# Substitutions in a nanobody designed against a cyclin-like domain

The target was a cyclin-like domain-containing protein from Mesangiospermae.

Target sequence: MKILGEALKLCQPINSNSISVHRPRFCTLLQLNKSAQELAAHIGEVVINKCFCTRRNPISISAADIYLACQLEDKRKTQAEICKVTGLTEVTLCKVYKELQQCPP

Starting nanobody, numbered sequentially along the chain: QVQLVESGGGLVQPGGSLRLSCAASGSISNMATVGWYRQAPGEQRESVASMIGNYLARYADSVKGRFTISRDNAKNTVALQMNSLKPEDTAVYYCHAREIEYDDRYHYWGQGTQVTVSS

Backbone model:
């Protein structure tokens, strides 16, 4: 009997190093200032530590924390611009972003 | 769509404590941030504390270690515990929430509650 590996992996914590590998490249391509980059990194680190059971890959998490940081720093990056850089669909980015907003304390 | 109403302000002696509360007329669970700003006479309104999502609290340097922000999504309230109060904390305190819907950003403000720290 095979256990669905994807289902079991949905509850494993995501390593913060895998998220931090993608964020600098995306920030450079989006031409973000240091304040926005630092906020995005901080959001990502806290989310990993608090959202034990996220099922999203590191690229999706990185894109969503960048989007949230941009909106909070009044840098107007649209979901389309972030998707162009990260390769996500807008539907996926929206779902991951909403999941980060609902992450429990 | 969301109305914010602050309470808990008042007069307190230096070194004292106050707890501000902010009641929301609707759900705050979807707010990108909730927080507190303050404005002293003749000064610009400044951020005091904010909470990103349900998990990341940020504070102005002048209040770190003395103030604590919290939220209760079930009761739709945001609180600010203010300890070790100083005269320079005297201000009108405003509850604030920011909603991000797709690429649009919305801000909600309360009407403010006065905090006075004085002998």

Nobody measured binding here: every structure and outcome came from a computer prediction.

## G53R

We began in the nanobody's CDR2, where Gly53 only grazed the target's Gln101. Arginine in its place was predicted to diminish binding sharply. The mutant had no reliable bound arrangement, so there were no new contacts to explain the loss.

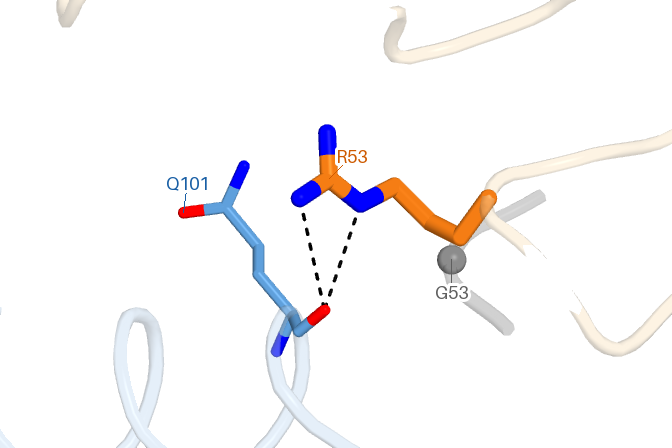
G53R near target Gln101, with the old side chain in gray, the new one in orange and target residues in blue. The close-ups each come from a single predicted structure, whose polar contacts are dashed; some don't hold up in repeat predictions, and the text doesn't count them.

## R58F

Further along CDR2, Arg58 rested against the target's Leu39. Phenylalanine might seem a natural partner for leucine, yet the substitution was predicted to diminish binding greatly. The complex could not be modelled with confidence, and the cause remained unclear.

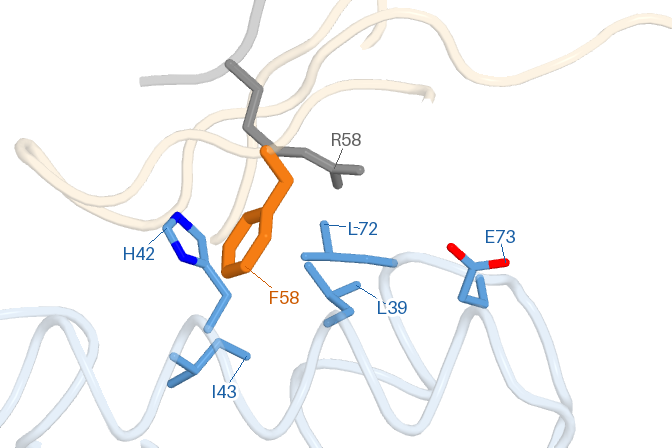
R58F with target Leu39, His42, Ile43, Leu72 and Glu73.

## L56Y

Leu56, also in CDR2, lay against His42 and Ile43 on a target helix. With tyrosine there, predicted binding diminished, and no dependable placement emerged. The larger, rigid ring may have fitted this surface less well than leucine.

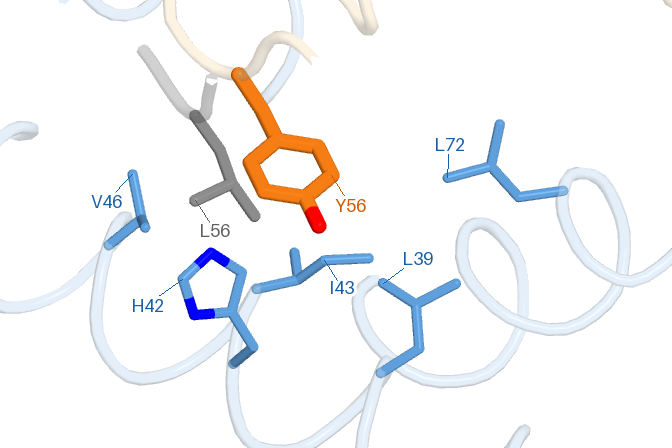
L56Y with target Leu39, His42, Ile43, Val46 and Leu72.

## M31I/I52L/G53S/E101D

This mutant altered all three CDRs. Met31 and Gly53 brushed the target's Gln101, Ile52 leaned on its Leu72, and the nanobody's Glu101 had no lasting partner. Together the substitutions were predicted to diminish binding. The docking was uncertain, and no single change could be blamed.

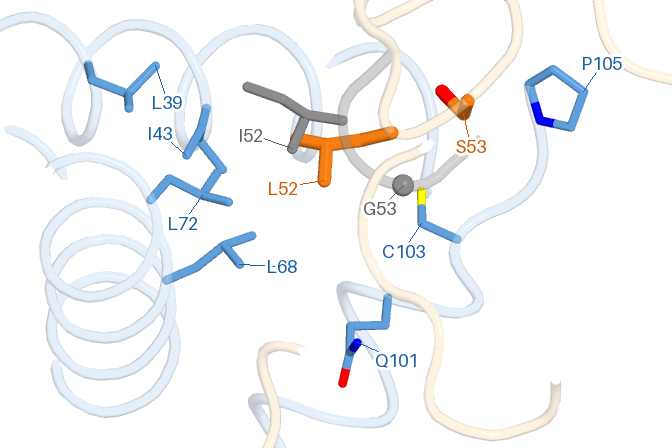
I52L and G53S overlaid on the parent's pose, near target Ile43, Leu68, Leu72 and Gln101.

## R105W

In CDR3, Arg105 lay along the target's Gln71 and hydrogen-bonded to its backbone. It also formed a salt bridge with target Asp74, close to the like-charged Arg76. Tryptophan was predicted to diminish binding severely, leaving no trustworthy complex. A bulky ring probably could not reproduce arginine's flexible, polar reach.

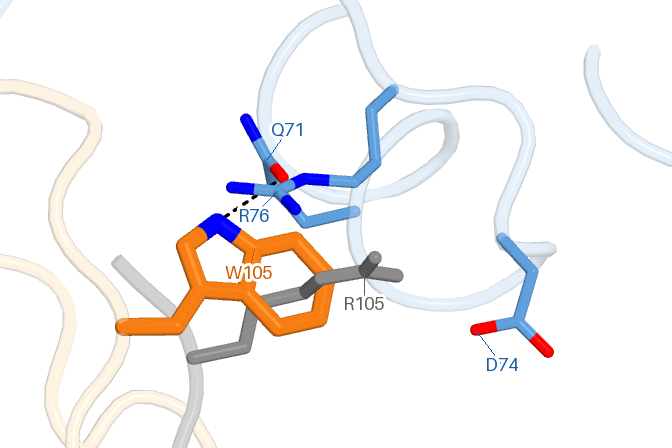
R105W with target Gln71, Asp74 and Arg76.

## R105E

What about reversing the charge of that same arginine, beside the target's Gln71, Asp74 and Arg76? Glutamate was predicted to diminish binding too, though less than tryptophan, and again the placement was unresolved. It might complement Arg76, but it would repel Asp74 and could not donate a hydrogen bond to the target's backbone.

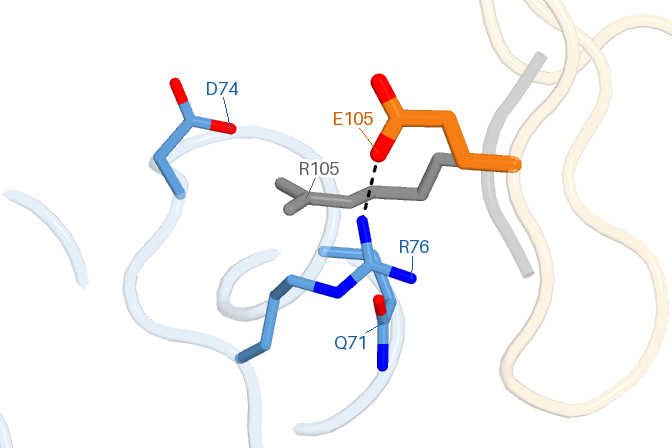
R105E with target Gln71, Asp74 and Arg76.

## E101W

Glu101 of CDR3 made no consistent contact with the target. Swapping it for tryptophan left predicted binding essentially unchanged, and we kept the parent sequence. The ring found no partner either, suggesting that this side chain mattered little. Elsewhere, the nanobody's Asn54 lost its hydrogen bond to the target's Cys103 backbone, and Tyr102 let go of target Gln79 and Glu90.

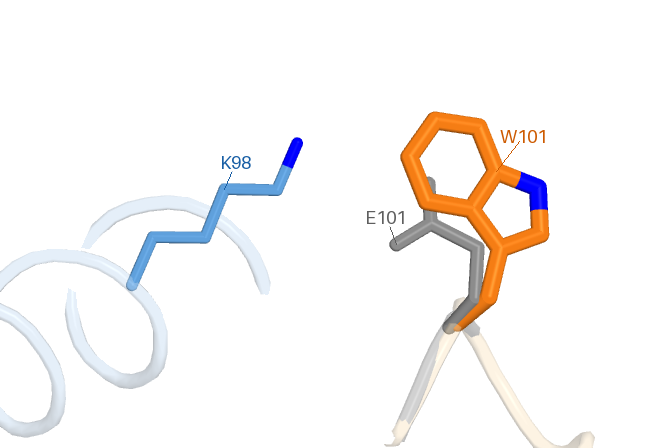
E101W with target Lys98.

## I52V

Valine shortened CDR2's Ile52, which touched the target's Leu72, by one carbon. Predicted binding stayed about level, and the substitution was not retained. Valine still reached Leu72, which probably explained the tolerance, although the nanobody's Arg98 lost its hydrogen bond to the target's Gln71 backbone.

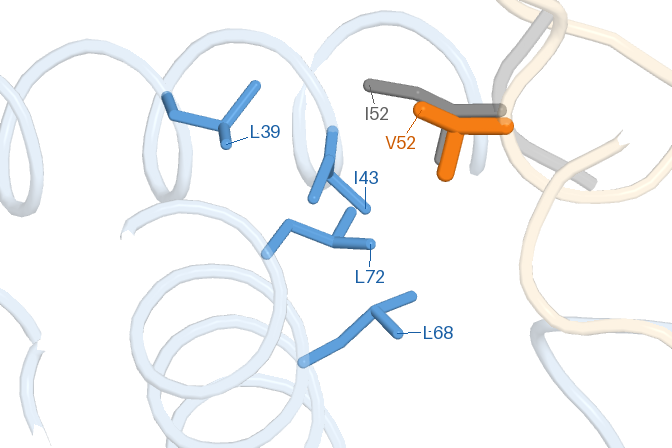
I52V with target Leu39, Ile43, Leu68 and Leu72.

## S29H/N30Q/T33I/I52K

In CDR1, Ser29 and Asn30 hydrogen-bonded to the target's Gln102, and Asn30 also to its Gln101. Thr33 and CDR2's Ile52 both met target Leu72. Replacing all four was predicted to diminish binding, with no convincing complex. Lysine's charge beside a leucine was one plausible cost, but it was never tested alone.

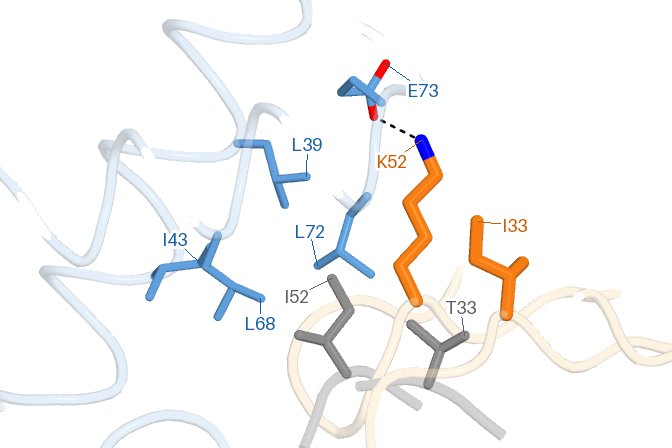
I52K and T33I with target Leu39, Ile43, Leu68, Leu72 and Glu73.

## R98Y

Arg98 in CDR3 pressed against the target's Leu72 and hydrogen-bonded to the backbone of Gln71 and Leu72. Tyrosine was predicted to boost binding, and this mutant became the parent sequence.

Tyr98 kept the bond to Gln71 and lay against both target residues. A large uncharged side chain likely suited the greasy Leu72 better. The gain came even though the nanobody's Tyr55 lost a hydrogen bond to the target's Leu100 backbone and Arg58 left target Leu39.

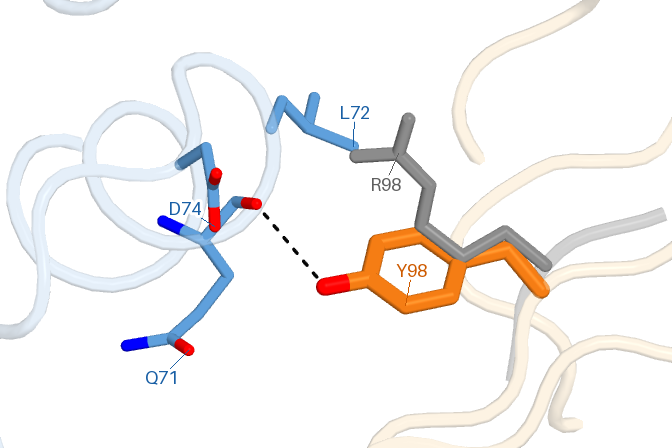
R98Y with target Gln71, Leu72 and Asp74.

## S29Y/G53N/Y55A/Y98A

Ser29 bonded through its backbone to the target's Gln102, and Gly53 skimmed its Gln101. CDR2's Tyr55 covered target Val46, Val47, Lys50 and Cys103, while Tyr98 sat on Gln71 and Leu72. This combination was predicted to diminish binding drastically and gave no credible docking. Cutting both tyrosines to alanine probably removed important packing, though the other substitutions may have contributed.

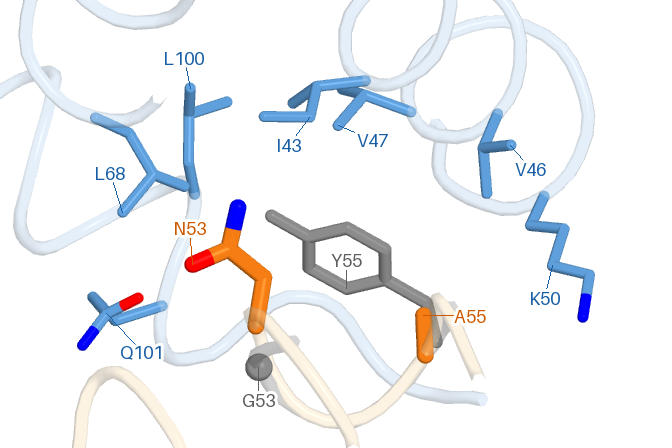
Y55A and G53N overlaid on the parent's pose, near target Val46, Val47, Lys50 and Gln101.

## G53R alongside Tyr98

Gly53, still only just reaching the target's Gln101, was changed to arginine in the new parent sequence. Once more, predicted binding diminished steeply.

Arg53 lay against Gln101 and hydrogen-bonded to it, and the Tyr55 and Arg58 contacts lost with R98Y returned. However, the nanobody's Asn30 lost its bonds to target Gln101 and Gln102, and Thr33 came off Leu72. Arginine seemed to disturb CDR1 without finding a partner for its charge.

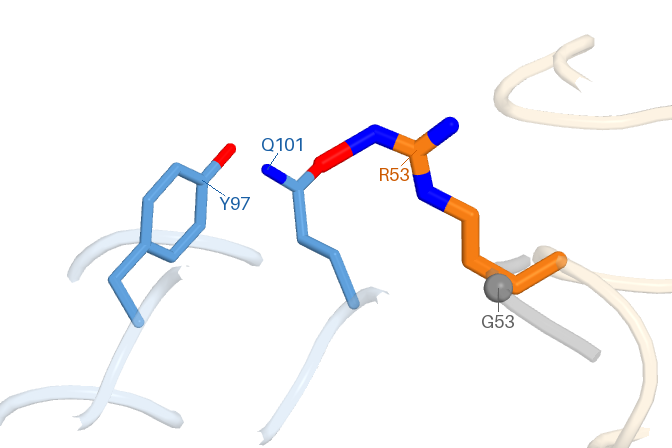
G53R with target Tyr97 and Gln101.

## N30S/G53R/Y98I/E101D

Here Asn30 started out bonded to the target's Gln101 and Gln102, with Gly53 at the edge of that same glutamine 101. Tyr98 contacted target Gln71 and Leu72, and the nanobody's Glu101 was unengaged. The four substitutions were predicted to boost binding, and all went forward as the parent sequence.

Now Arg53 formed a salt bridge with the target's Asp65 and lay against its Leu68, Leu100 and Gln101. Ser30 only brushed the glutamines, Ile98 kept hold of Leu72, and Asp101 stayed free. The nanobody's Ile52 also reached target Leu68, and Arg105 bonded to the backbone of Gln71 and Glu73. Smaller residues at 30 and 98 may have let arginine settle in, but the credit belonged to the set.

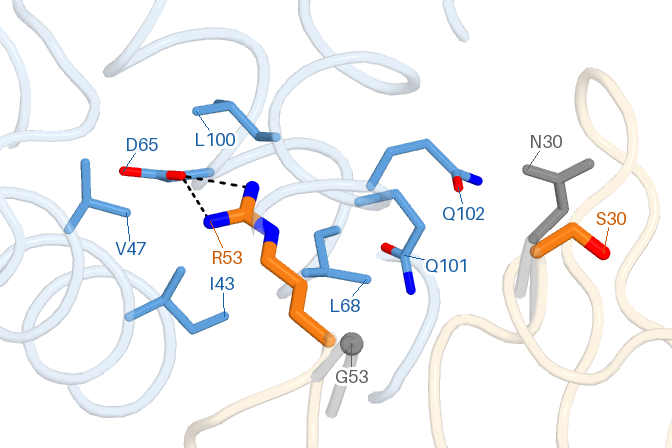
G53R and N30S with target Asp65, Leu68, Leu100, Gln101 and Gln102.

## M31I/R53Y/Y55N/L56M

In this parent sequence, Met31's backbone bonded to the target's Gln101 and Arg53 paired with Asp65. Tyr55 met target Val46, Lys50 and Phe52, and Leu56 met His42, Ile43 and Val46. The mutant was predicted to diminish binding substantially.

Ile31 and Met56 preserved their predecessors' contacts. Tyr53 added packing on target Ile43 and Val47 but could form no salt bridge, and Asn55 touched only Lys50 and Pro105. The nanobody's Ser29 and Asn54 also lost hydrogen bonds. The added hydrophobic contact apparently could not offset these losses.

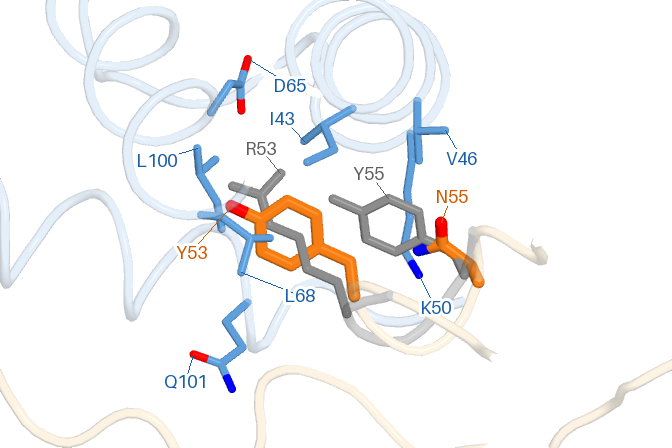
R53Y and Y55N with target Ile43, Val46, Lys50, Asp65 and Leu68.

## S30Q/R53L/N54W/D103L

Ser30 lightly touched the target's Gln101 and Gln102, and Arg53 held its Asp65. Asn54 bonded to the backbone of target Gln101 and Cys103, while CDR3's Asp103 bonded to Tyr67 and the Gln79 backbone. Predicted binding diminished heavily when all four were replaced.

Leu53 retained arginine's packing without the salt bridge, Trp54 made only glancing contact, and Gln30 and Leu103 had no stable partners. CDR1's backbone bonds vanished too. New contacts, including a salt bridge from Arg58 to target Glu73, apparently did not make up for the lost polar anchors.

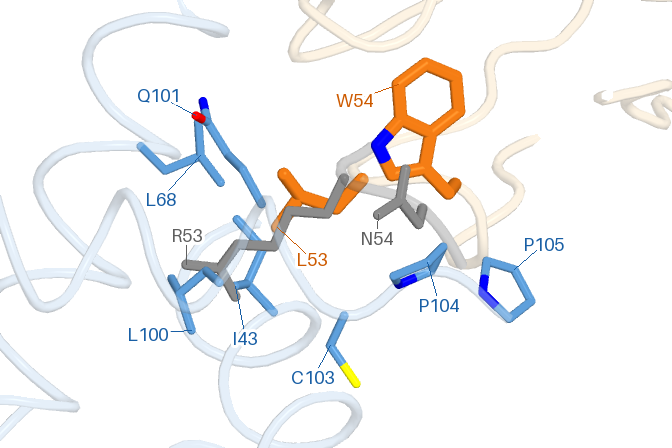
R53L and N54W with target Leu68, Leu100, Gln101, Cys103 and Pro105.

## S30P

Proline alone replaced Ser30, with its faint contact to the target's Gln101 and Gln102. This was predicted to diminish binding by a wide margin.

Pro30 made no steady contact, and its neighbours Ser29 and Met31 lost their backbone bonds to those glutamines. Met31 moved against target Lys98, while Arg53 gave up Asp65 and engaged Tyr97. Proline's restricted backbone probably reshaped CDR1, with effects that spread into CDR2.

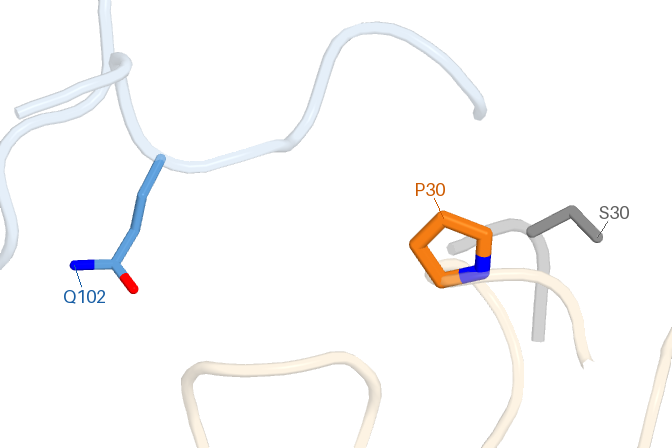
S30P with target Gln102.

## S29Y/T33W/Y55W/D103N

Ser29 bonded to the target's Gln102, Thr33 touched Leu72, and Tyr55 rested on Val46, Lys50 and Phe52. The nanobody's Asp103 engaged target Tyr67, Thr78 and Gln79. These substitutions were predicted to diminish binding strongly, and no reliable complex emerged. Three larger aromatics may have crowded the interface, but their separate effects were unknown.

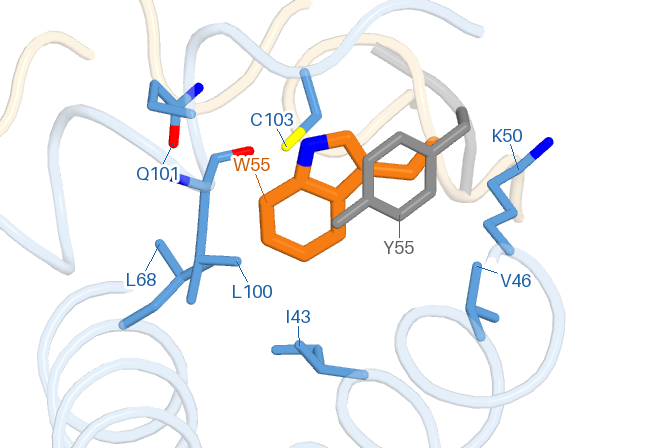
Y55W overlaid on the parent's pose, near target Ile43, Val46, Lys50 and Leu100.

## What the predictions favored

The best design carried N30S/G53R/R98I/E101D relative to the start. It was predicted to boost binding greatly over that sequence, with moderate confidence in the modelled interface.

Final sequence: QVQLVESGGGLVQPGGSLRLSCAASGSISSMATVGWYRQAPGEQRESVASMIRNYLARYADSVKGRFTISRDNAKNTVALQMNSLKPEDTAVYYCHAIEIDYDDRYHYWGQGTQVTVSS

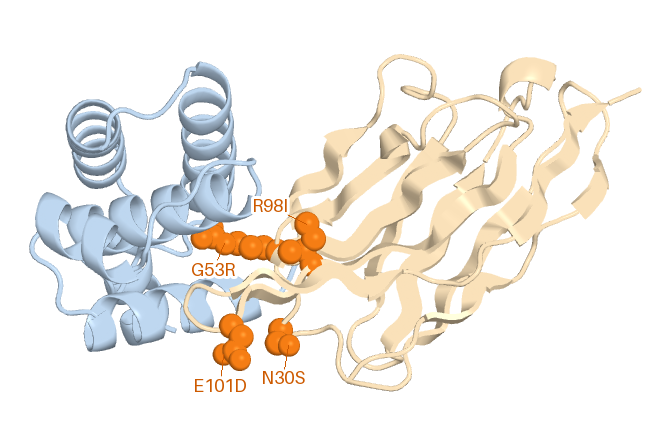
The final complex, with the target pale blue, the nanobody pale orange and side chains differing from the start as orange spheres.

So what did this target want? The predictions favored hydrophobic cover for its Leu72, supplied by the nanobody's Thr33, isoleucine or valine at 52, and a sizeable uncharged residue at 98. Along the target helix from His42 to Lys50, they favored keeping Tyr55 and Leu56.

Polar anchors surrounded that packing. CDR1's backbone and Asn54 held the target's stretch from Gln101 to Cys103. In CDR3, Tyr102 and Asp103 engaged target Tyr67, Gln79 and Glu90, while Arg105 bonded to the backbone of Gln71 and Glu73. Arginine at nanobody position 53 was favored only in the combination where it reached the target's Asp65, with Ser30, Ile98 and Asp101 present.

The predictions argued against adding that arginine alone, putting proline at nanobody position 30, or placing aromatics at 56, 58 or 105. They also disfavored reversing the charge at 105, and combinations that traded polar anchors for hydrophobic bulk.